Minibinder design against a PIN domain-containing protein

Target sequence: MKKRVGEHGQRPLRVFVLDCEALSLAVRGDRRMIAWLDLAARGEAEVVTSPMTLVEAYDGRTTEQRWDWVLSRLQVADIGKDEARQARRLLADAKSHGHKYAIDAVLAVIARQRKGQVTVFTSDVDDLEKLVPDTIVVKKV

Starting binder: RRFYFNARARERRARLARSFSAFGRASREGFQRFYANQQSFLQLLRLLLARLSSSGSSSADRRELIAELQEDTRESEEFLRELERAAQ

The predicted pose of the binder on its target:
């Protein structure tokens, strides 16, 4: 399997992590979110989200063709027992309730696991900033 | 709403810069990673802005996006200068 561009050390890897609203904006064709995804597709960043964010972002009014188009432009991170354990730890450290913030916590784990320069795209900066380290950029959509 | 969120984001970045100033010299690796990530984000803003500005066609939505990115770019440049001052 061919390795990513960052393996060659020419440019720091960049990663865009999408929360539910950012993903929903892309599915609905929001010009602002599409512009960021176009930039990523040209080689400037990888785009990733969690499987739980995909479920959360479901919109029955969107055609399967549009949905599949968006999915083809992003990676869906694997989430297992270790990721769940880390998410639980983040919630405990932030004194947040799991039933309310579980999906955001998993997304934060995904963001924290990336070795590149990470930007989290979200509609609620407050919620995500509690769960990611200060070094991760949080961009409002 | 966008204006309200941008103001809160700017205030938080200012608080973060002050926080790194308080830690800065004791946590050099953390500061360097944070600074590099902010530089990379500024580069992304500039690249996106350049691509949108070089297009031959213009719409109200595109002009609004360009204006938003211009403001974000100015704010990011100012934040980097604050971080540089904090590191001295």
């Amino acid at each position: 399997m061919k390795k990513r561009v960052g393996e060659h050390g020419q440019r720091p890897l960049r990663v865009f992590v999408l929360d539910c609203e950012a993903l929903s904006l892309a599915v609905r064709g929001d010009r602002r979110m599409i512009a960021w995804l176009d930039l990523a597709a040209r080689g400037e960043a990888e785009v990733v989200t969690s499987p739980m964010t995909l479920v959360e972002a479901y919109d029955g009014r969107t055609t399967e063709q549009r949905w599949d188009w968006v999915l083809s432009r992003l990676q869906v991170a694997d989430i297992g027992k270790d990721e769940a354990r880390q998410a639980r730890r983040l919630l405990a450290d932030a004194k947040s309730h799991g039933h309310k913030y579980a999906i955001d916590a998993v997304l934060a784990v995904i963001a924290r696991q990336r070795k590149g320069q990470v930007t989290v795209f979200t509609s609620d900066v407050d919620d995500l900033e509690k769960l990611v380290p200060d070094t991760i950029v949080v961009k409002k959509v | 709403r966008r204006f309200y969120f941008n103001a809160r984001a700017r205030e938080r970045r200012a608080r973060l810069a002050r926080s790194f100033s308080a830690f800065g010299r004791a946590s050099r690796e953390g500061f360097q990673r944070f600074y590099a990530n902010q530089q990379s984000f500024l580069q992304l803003l500039r690249l996106l802005l350049a691509r949108l500005s070089s297009s031959g066609s213009s719409s109200a939505d595109r002009r609004e996006l360009i204006a938003e990115l211009q403001e974000d770019t100015r704010e990011s440049e100012e934040f980097l200068r604050e971080l540089e001052r904090a590191a001295q």

All structures and binding outcomes described here were predicted computationally, not measured.

Round 1. S40→V was made in the binder's second helix, where serine hydrogen-bonded to target R14 and Q117 and lay against Q117. The verdict was that this was probably a much better binder, and it became the parent. Valine packed against both residues without the hydrogen bonds. Arginine and glutamine have nonpolar stems beneath their polar tips, and covering these was likely worth more than bonds that water could also supply.

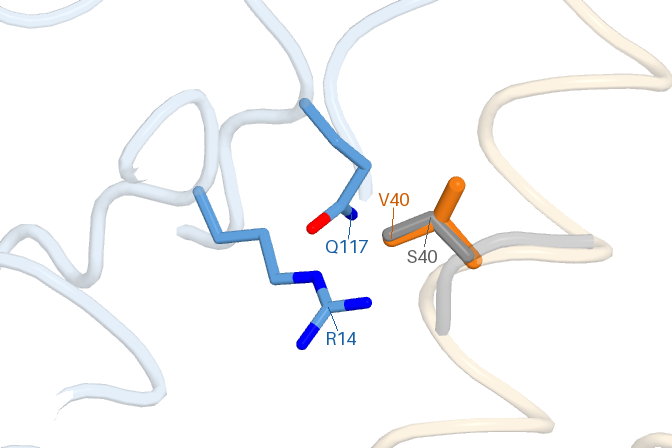
S40→V beside target R14 and Q117, with the old side chain gray, the new one orange and target residues blue. In every panel, a dashed line is a polar contact in that particular model; the discussion ignores those that don't recur across predictions.

Round 2. D72→S replaced a third-helix aspartate that formed salt bridges with target R32 and K139. In predicted binding, this was a large step backward, and the parent was retained. Serine made no lasting contact with the target, and a bridge gained between binder R51 and target D38 did not compensate. The two basic target residues had probably needed a negative partner here.

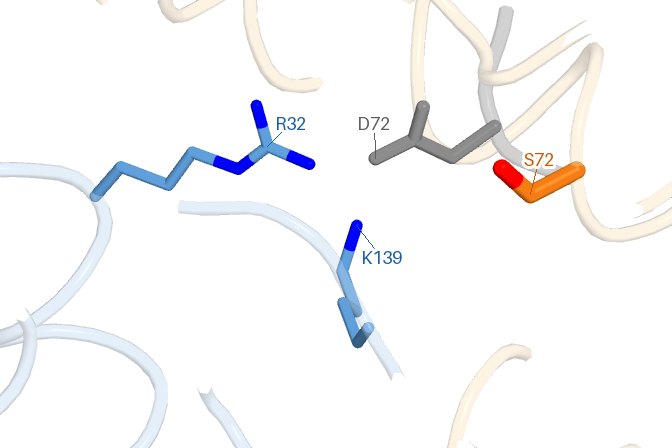
D72→S with target R32 and K139.

Round 3. Y4→F removed the hydroxyl from a first-helix tyrosine that only grazed target K140. Modelled affinity was preserved, and the parent kept Y4. Phenylalanine had no persistent target contact, which suggested that the brush with K140 had been worth little.

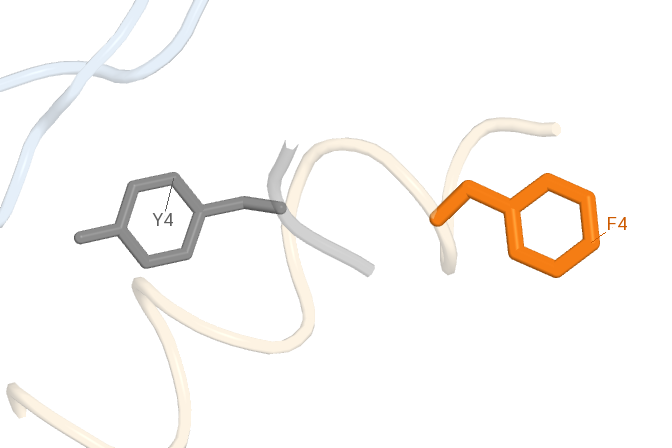
Y4→F, with the old binder laid onto the new pose and no target residue near enough to draw.

Round 4. R2→N exchanged a first-helix arginine, in marginal contact with target K140, for a short, uncharged amide. It amounted to a neutral mutation for predicted binding and was not adopted. Asparagine touched K140 just as lightly, so charge seemed unimportant at this fringe.

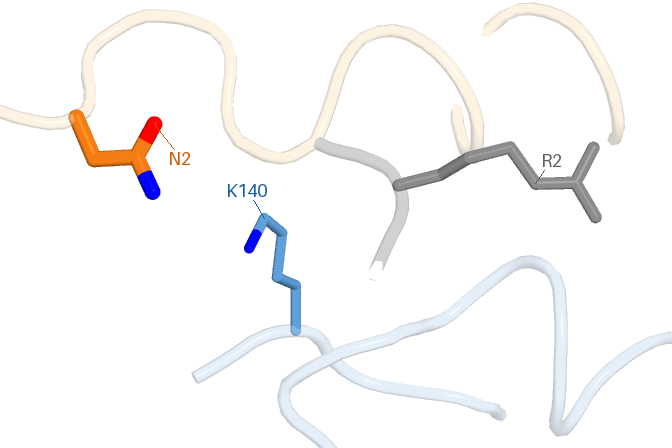
R2→N near target K140, with the old binder laid onto the new pose.

Round 5. R2→Q tried a longer amide in place of the same arginine at the edge of target K140. The variant showed no computed gain or loss, and R2 stayed. Glutamine held no regular contact with the target, reinforcing the impression that this position contributed little.

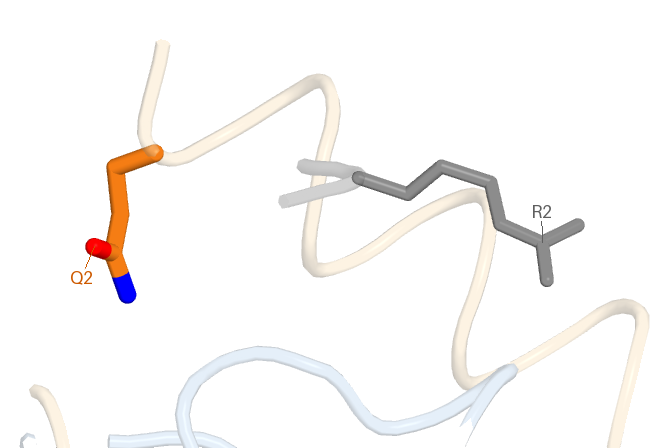
R2→Q, with the old binder laid onto the new pose and no target residue in drawing range.

Round 6. L47→K put a positive charge in the second helix, where leucine rested against target E44. With lysine in place, predicted binding stayed level, and the parent was unchanged. Lysine kept the packing and added a salt bridge to E44, but it also came close to target R11. Repulsion from that arginine may have offset the new attraction.

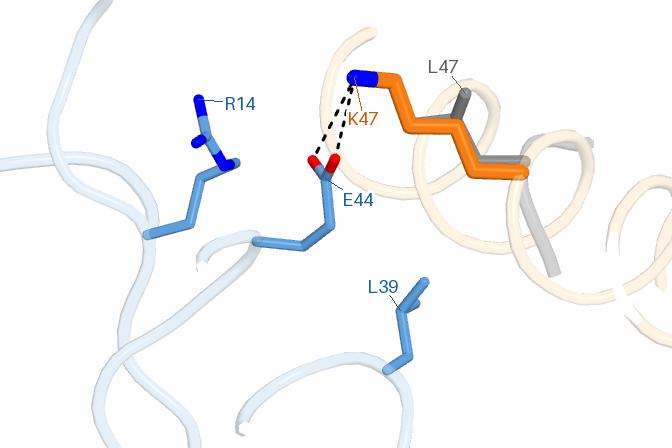
L47→K among target R14, L39 and E44.

Round 7. Y4→P substituted proline for the tyrosine that skimmed target K140. The change was probably neutral for predicted binding and was set aside. Proline made no sustained target contact. Although it disrupts the middle of a helix, it is often tolerated in the first turn, which may be why it cost nothing evident here.

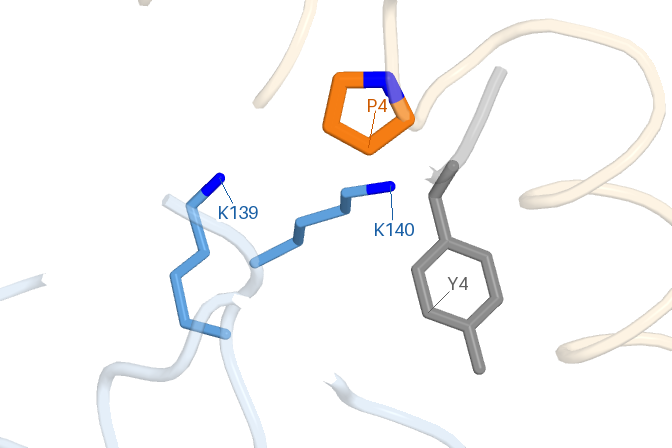
Y4→P with target K139 and K140, the old binder laid onto the new pose.

Round 8. E68→Y replaced a third-helix glutamate that was salt-bridged to target R32. In computed binding, this was neither a gain nor a loss, so E68 remained. Tyrosine packed against R32 instead. An aromatic ring can associate favorably with arginine, and that contact plausibly stood in for the charge pair.

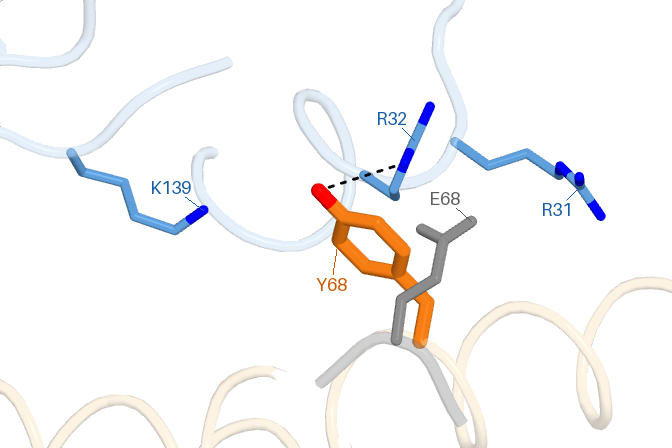
E68→Y with target R31, R32 and K139.

Round 9. R1→Q altered the binder's first residue, which lay ahead of the first helix and had no stable target contact. Expected affinity held steady, and the mutation was not carried forward. Glutamine also stayed clear of the target, so the lost charge apparently had no role in the interface.

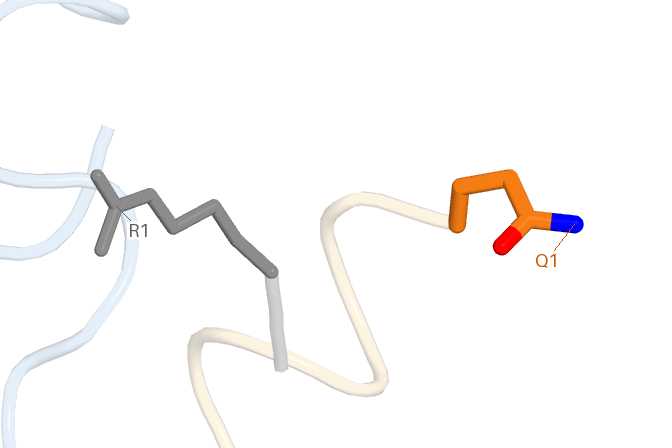
R1→Q, with the old binder laid onto the new pose and no target residue close enough to show.

Round 10. F3→Y added a hydroxyl to a first-helix ring that did not consistently reach the target. The models treated it as neutral for binding, and the parent kept F3. Tyrosine found no steady partner on the target either, which probably left its hydroxyl with nothing to contribute.

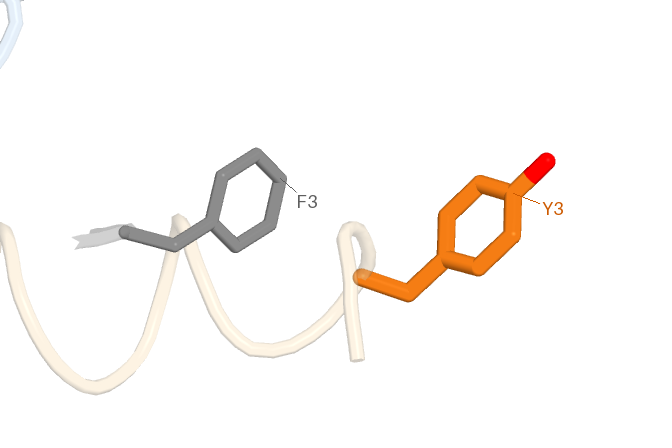
F3→Y, with the old binder laid onto the new pose and no target residue nearby to draw.

Round 11. L47→S shortened the second-helix leucine that packed against target E44. This variant was predicted to bind no better and no worse, and it was passed over. Serine lost E44 and only brushed target L39. Since leucine, lysine and serine fared alike, contact with E44 appeared dispensable.

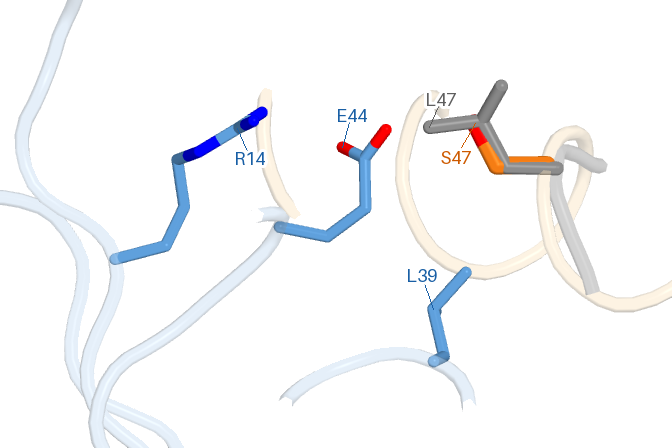
L47→S with target R14, L39 and E44.

Round 12. F34→V placed a smaller, branched side chain in the second helix, where phenylalanine lay against the target loop residues D134 and T135. With valine in place, predicted binding rose, and this design became the parent, carrying both V40 and V34. Valine packed against the same two residues, so the contacts alone did not explain the gain. A compact side chain may have fitted the loop more comfortably than the ring.

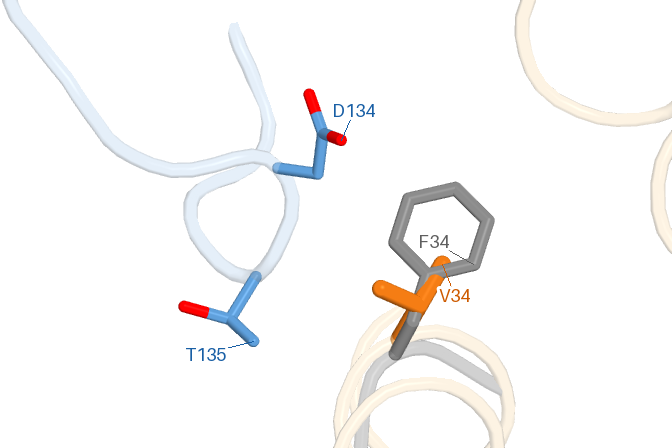
F34→V against target D134 and T135.

Round 13. R51→F changed a second-helix arginine that formed a salt bridge with target D38 and packed against the like-charged target R42. The prediction pointed to a neutral change, and R51 was retained. Phenylalanine still packed on R42 but gave up the bridge, while binder E68 lost its packing against target R32. Relief from charge repulsion may have balanced these losses.

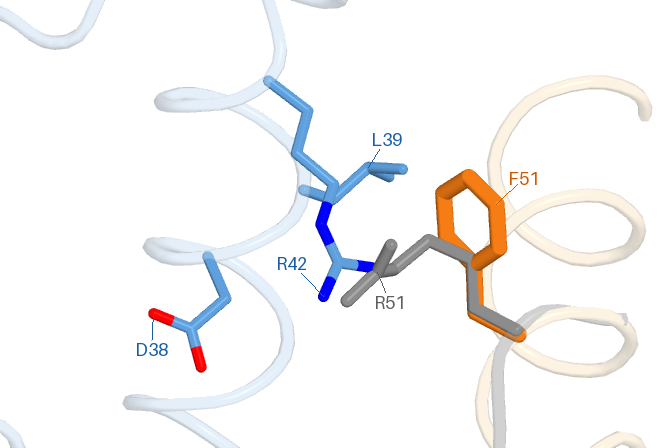
R51→F with target D38, L39 and R42.

Round 14. R12→A truncated a first-helix arginine that made salt bridges with target D126 and E129. Modelled binding was neither ahead of the parent's nor behind it, and the parent stood. Alanine kept only a faint contact with E129. The bridges apparently added little, perhaps because such surface charges are nearly as well satisfied by water.

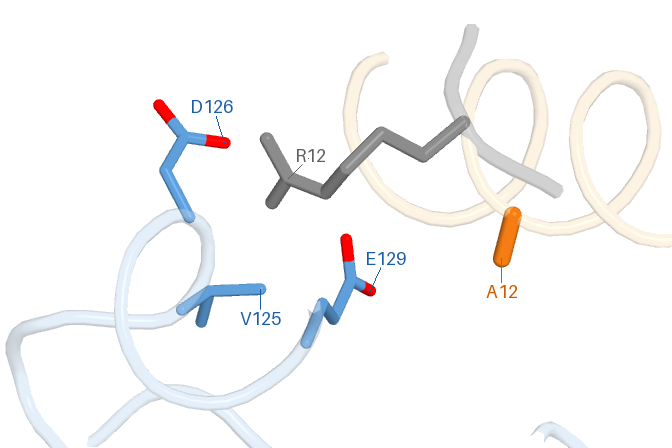
R12→A with target V125, D126 and E129.

Round 15. D72→Y put an aromatic ring in place of the third-helix aspartate, which in this parent was salt-bridged to target K139. Predicted affinity fell sharply, and D72 was kept. The variant could not be placed reliably on the target, so its contacts were unknown. Because small serine and bulky tyrosine both fared much worse, the missing negative charge was the likeliest shared cause.

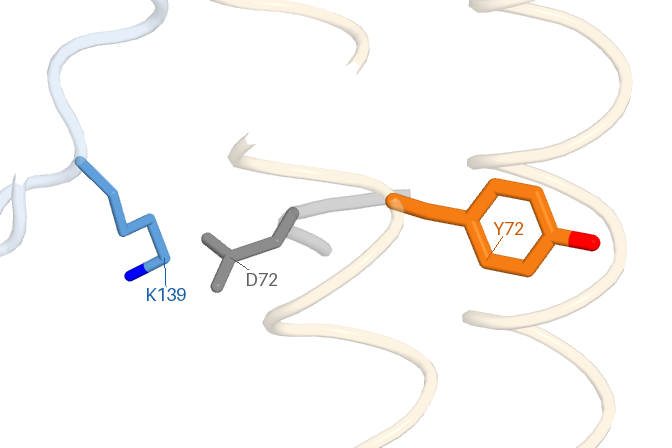
D72→Y near target K139, with the variant laid onto the parent's pose.

Round 16. R8→Y replaced a first-helix arginine that formed a salt bridge with target D126. It came out as a neutral mutation for computed binding and was not taken up. Tyrosine packed against target V125 and D126. Elsewhere, binder L65 gained contact with target R31, and binder E68 lost its packing on target R32. The ring's contacts may have made up for the bridge, or the bridge may have mattered little.

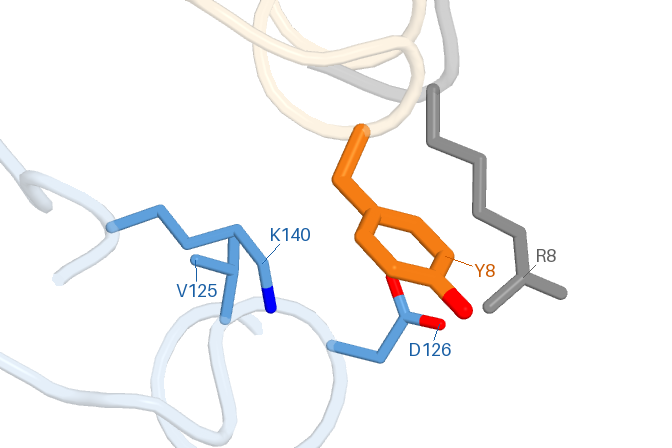
R8→Y with target V125, D126 and K140.

Round 17. R12→F introduced a ring at the arginine that bridged target D126 and E129. The variant brought no predicted gain or loss, and R12 stayed. Phenylalanine packed against target D134, a contact that binder L16 lost. Binder R8 and R15 gained salt bridges to target E129 and D134, respectively, and binder L65 reached target R31. Neighboring arginines may have compensated, though the alanine result had already suggested that position 12 was undemanding.

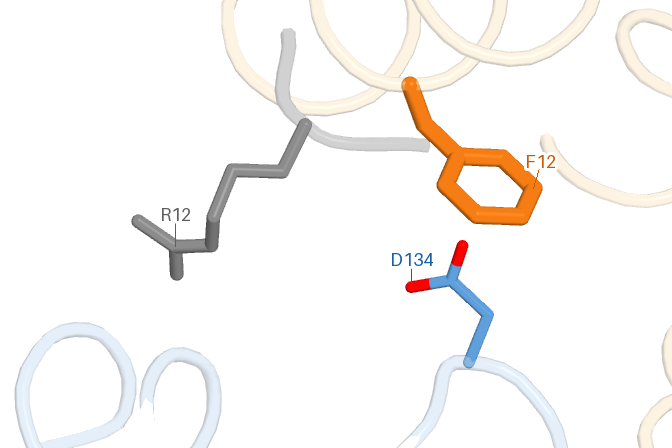
R12→F beside target D134, with the old binder laid onto the new pose.

Round 18. F5→Y added a hydroxyl to a first-helix phenylalanine that packed against target K140. With tyrosine in place, expected binding stayed level, and the parent kept F5. The ring still met K140 and also touched target V125, but the extra contact was presumably too peripheral to matter.

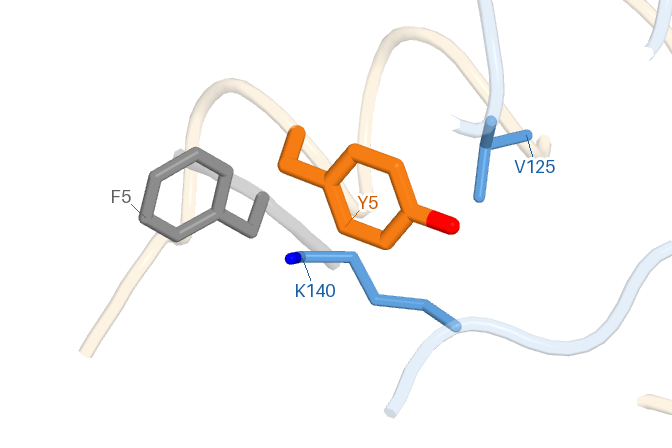
F5→Y with target V125 and K140.

The best design overall was the one from round 12, which combined S40→V and F34→V. It was predicted to bind far better than the starting binder, with a confidently modelled interface.

Final binder: RRFYFNARARERRARLARSFSAFGRASREGFQRVYANQQVFLQLLRLLLARLSSSGSSSADRRELIAELQEDTRESEEFLRELERAAQ

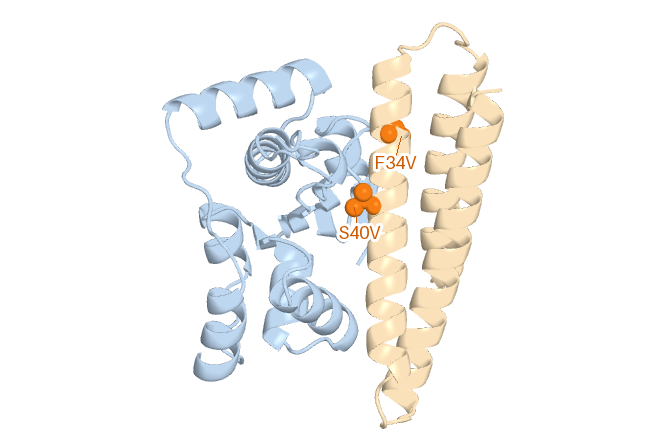
The final complex, with the target pale blue, the binder pale orange and the side chains that differ from the start as orange spheres.

The predictions favored a binder with compact nonpolar side chains at two second-helix positions and an acid on the third helix. Valine was much preferred to serine at binder position 40, against target P12, R14 and Q117, and preferred to phenylalanine at position 34, against target D134 and T135. Aspartate at position 72, paired with target K139, was the side chain to preserve, since both uncharged replacements carried large predicted penalties.

The second helix also supplied a hydrophobic face, with binder F41 on target T119, V137 and K139, L44 on R14 and F16, L45 on W36, and L48 on A35, W36 and L39. Binder N37 hydrogen-bonded to the backbone of target T135. These positions were never mutated, so their importance was inferred from the structure alone.

Binder positions 1 to 5, 8, 12, 47, 51 and 68 tolerated the single mutations tried, even where a salt bridge was made or broken. The predictions therefore favored close nonpolar packing on the second helix over added peripheral contacts, and argued against serine at 40, a bulky ring at 34 and, above all, loss of the negative charge at 72.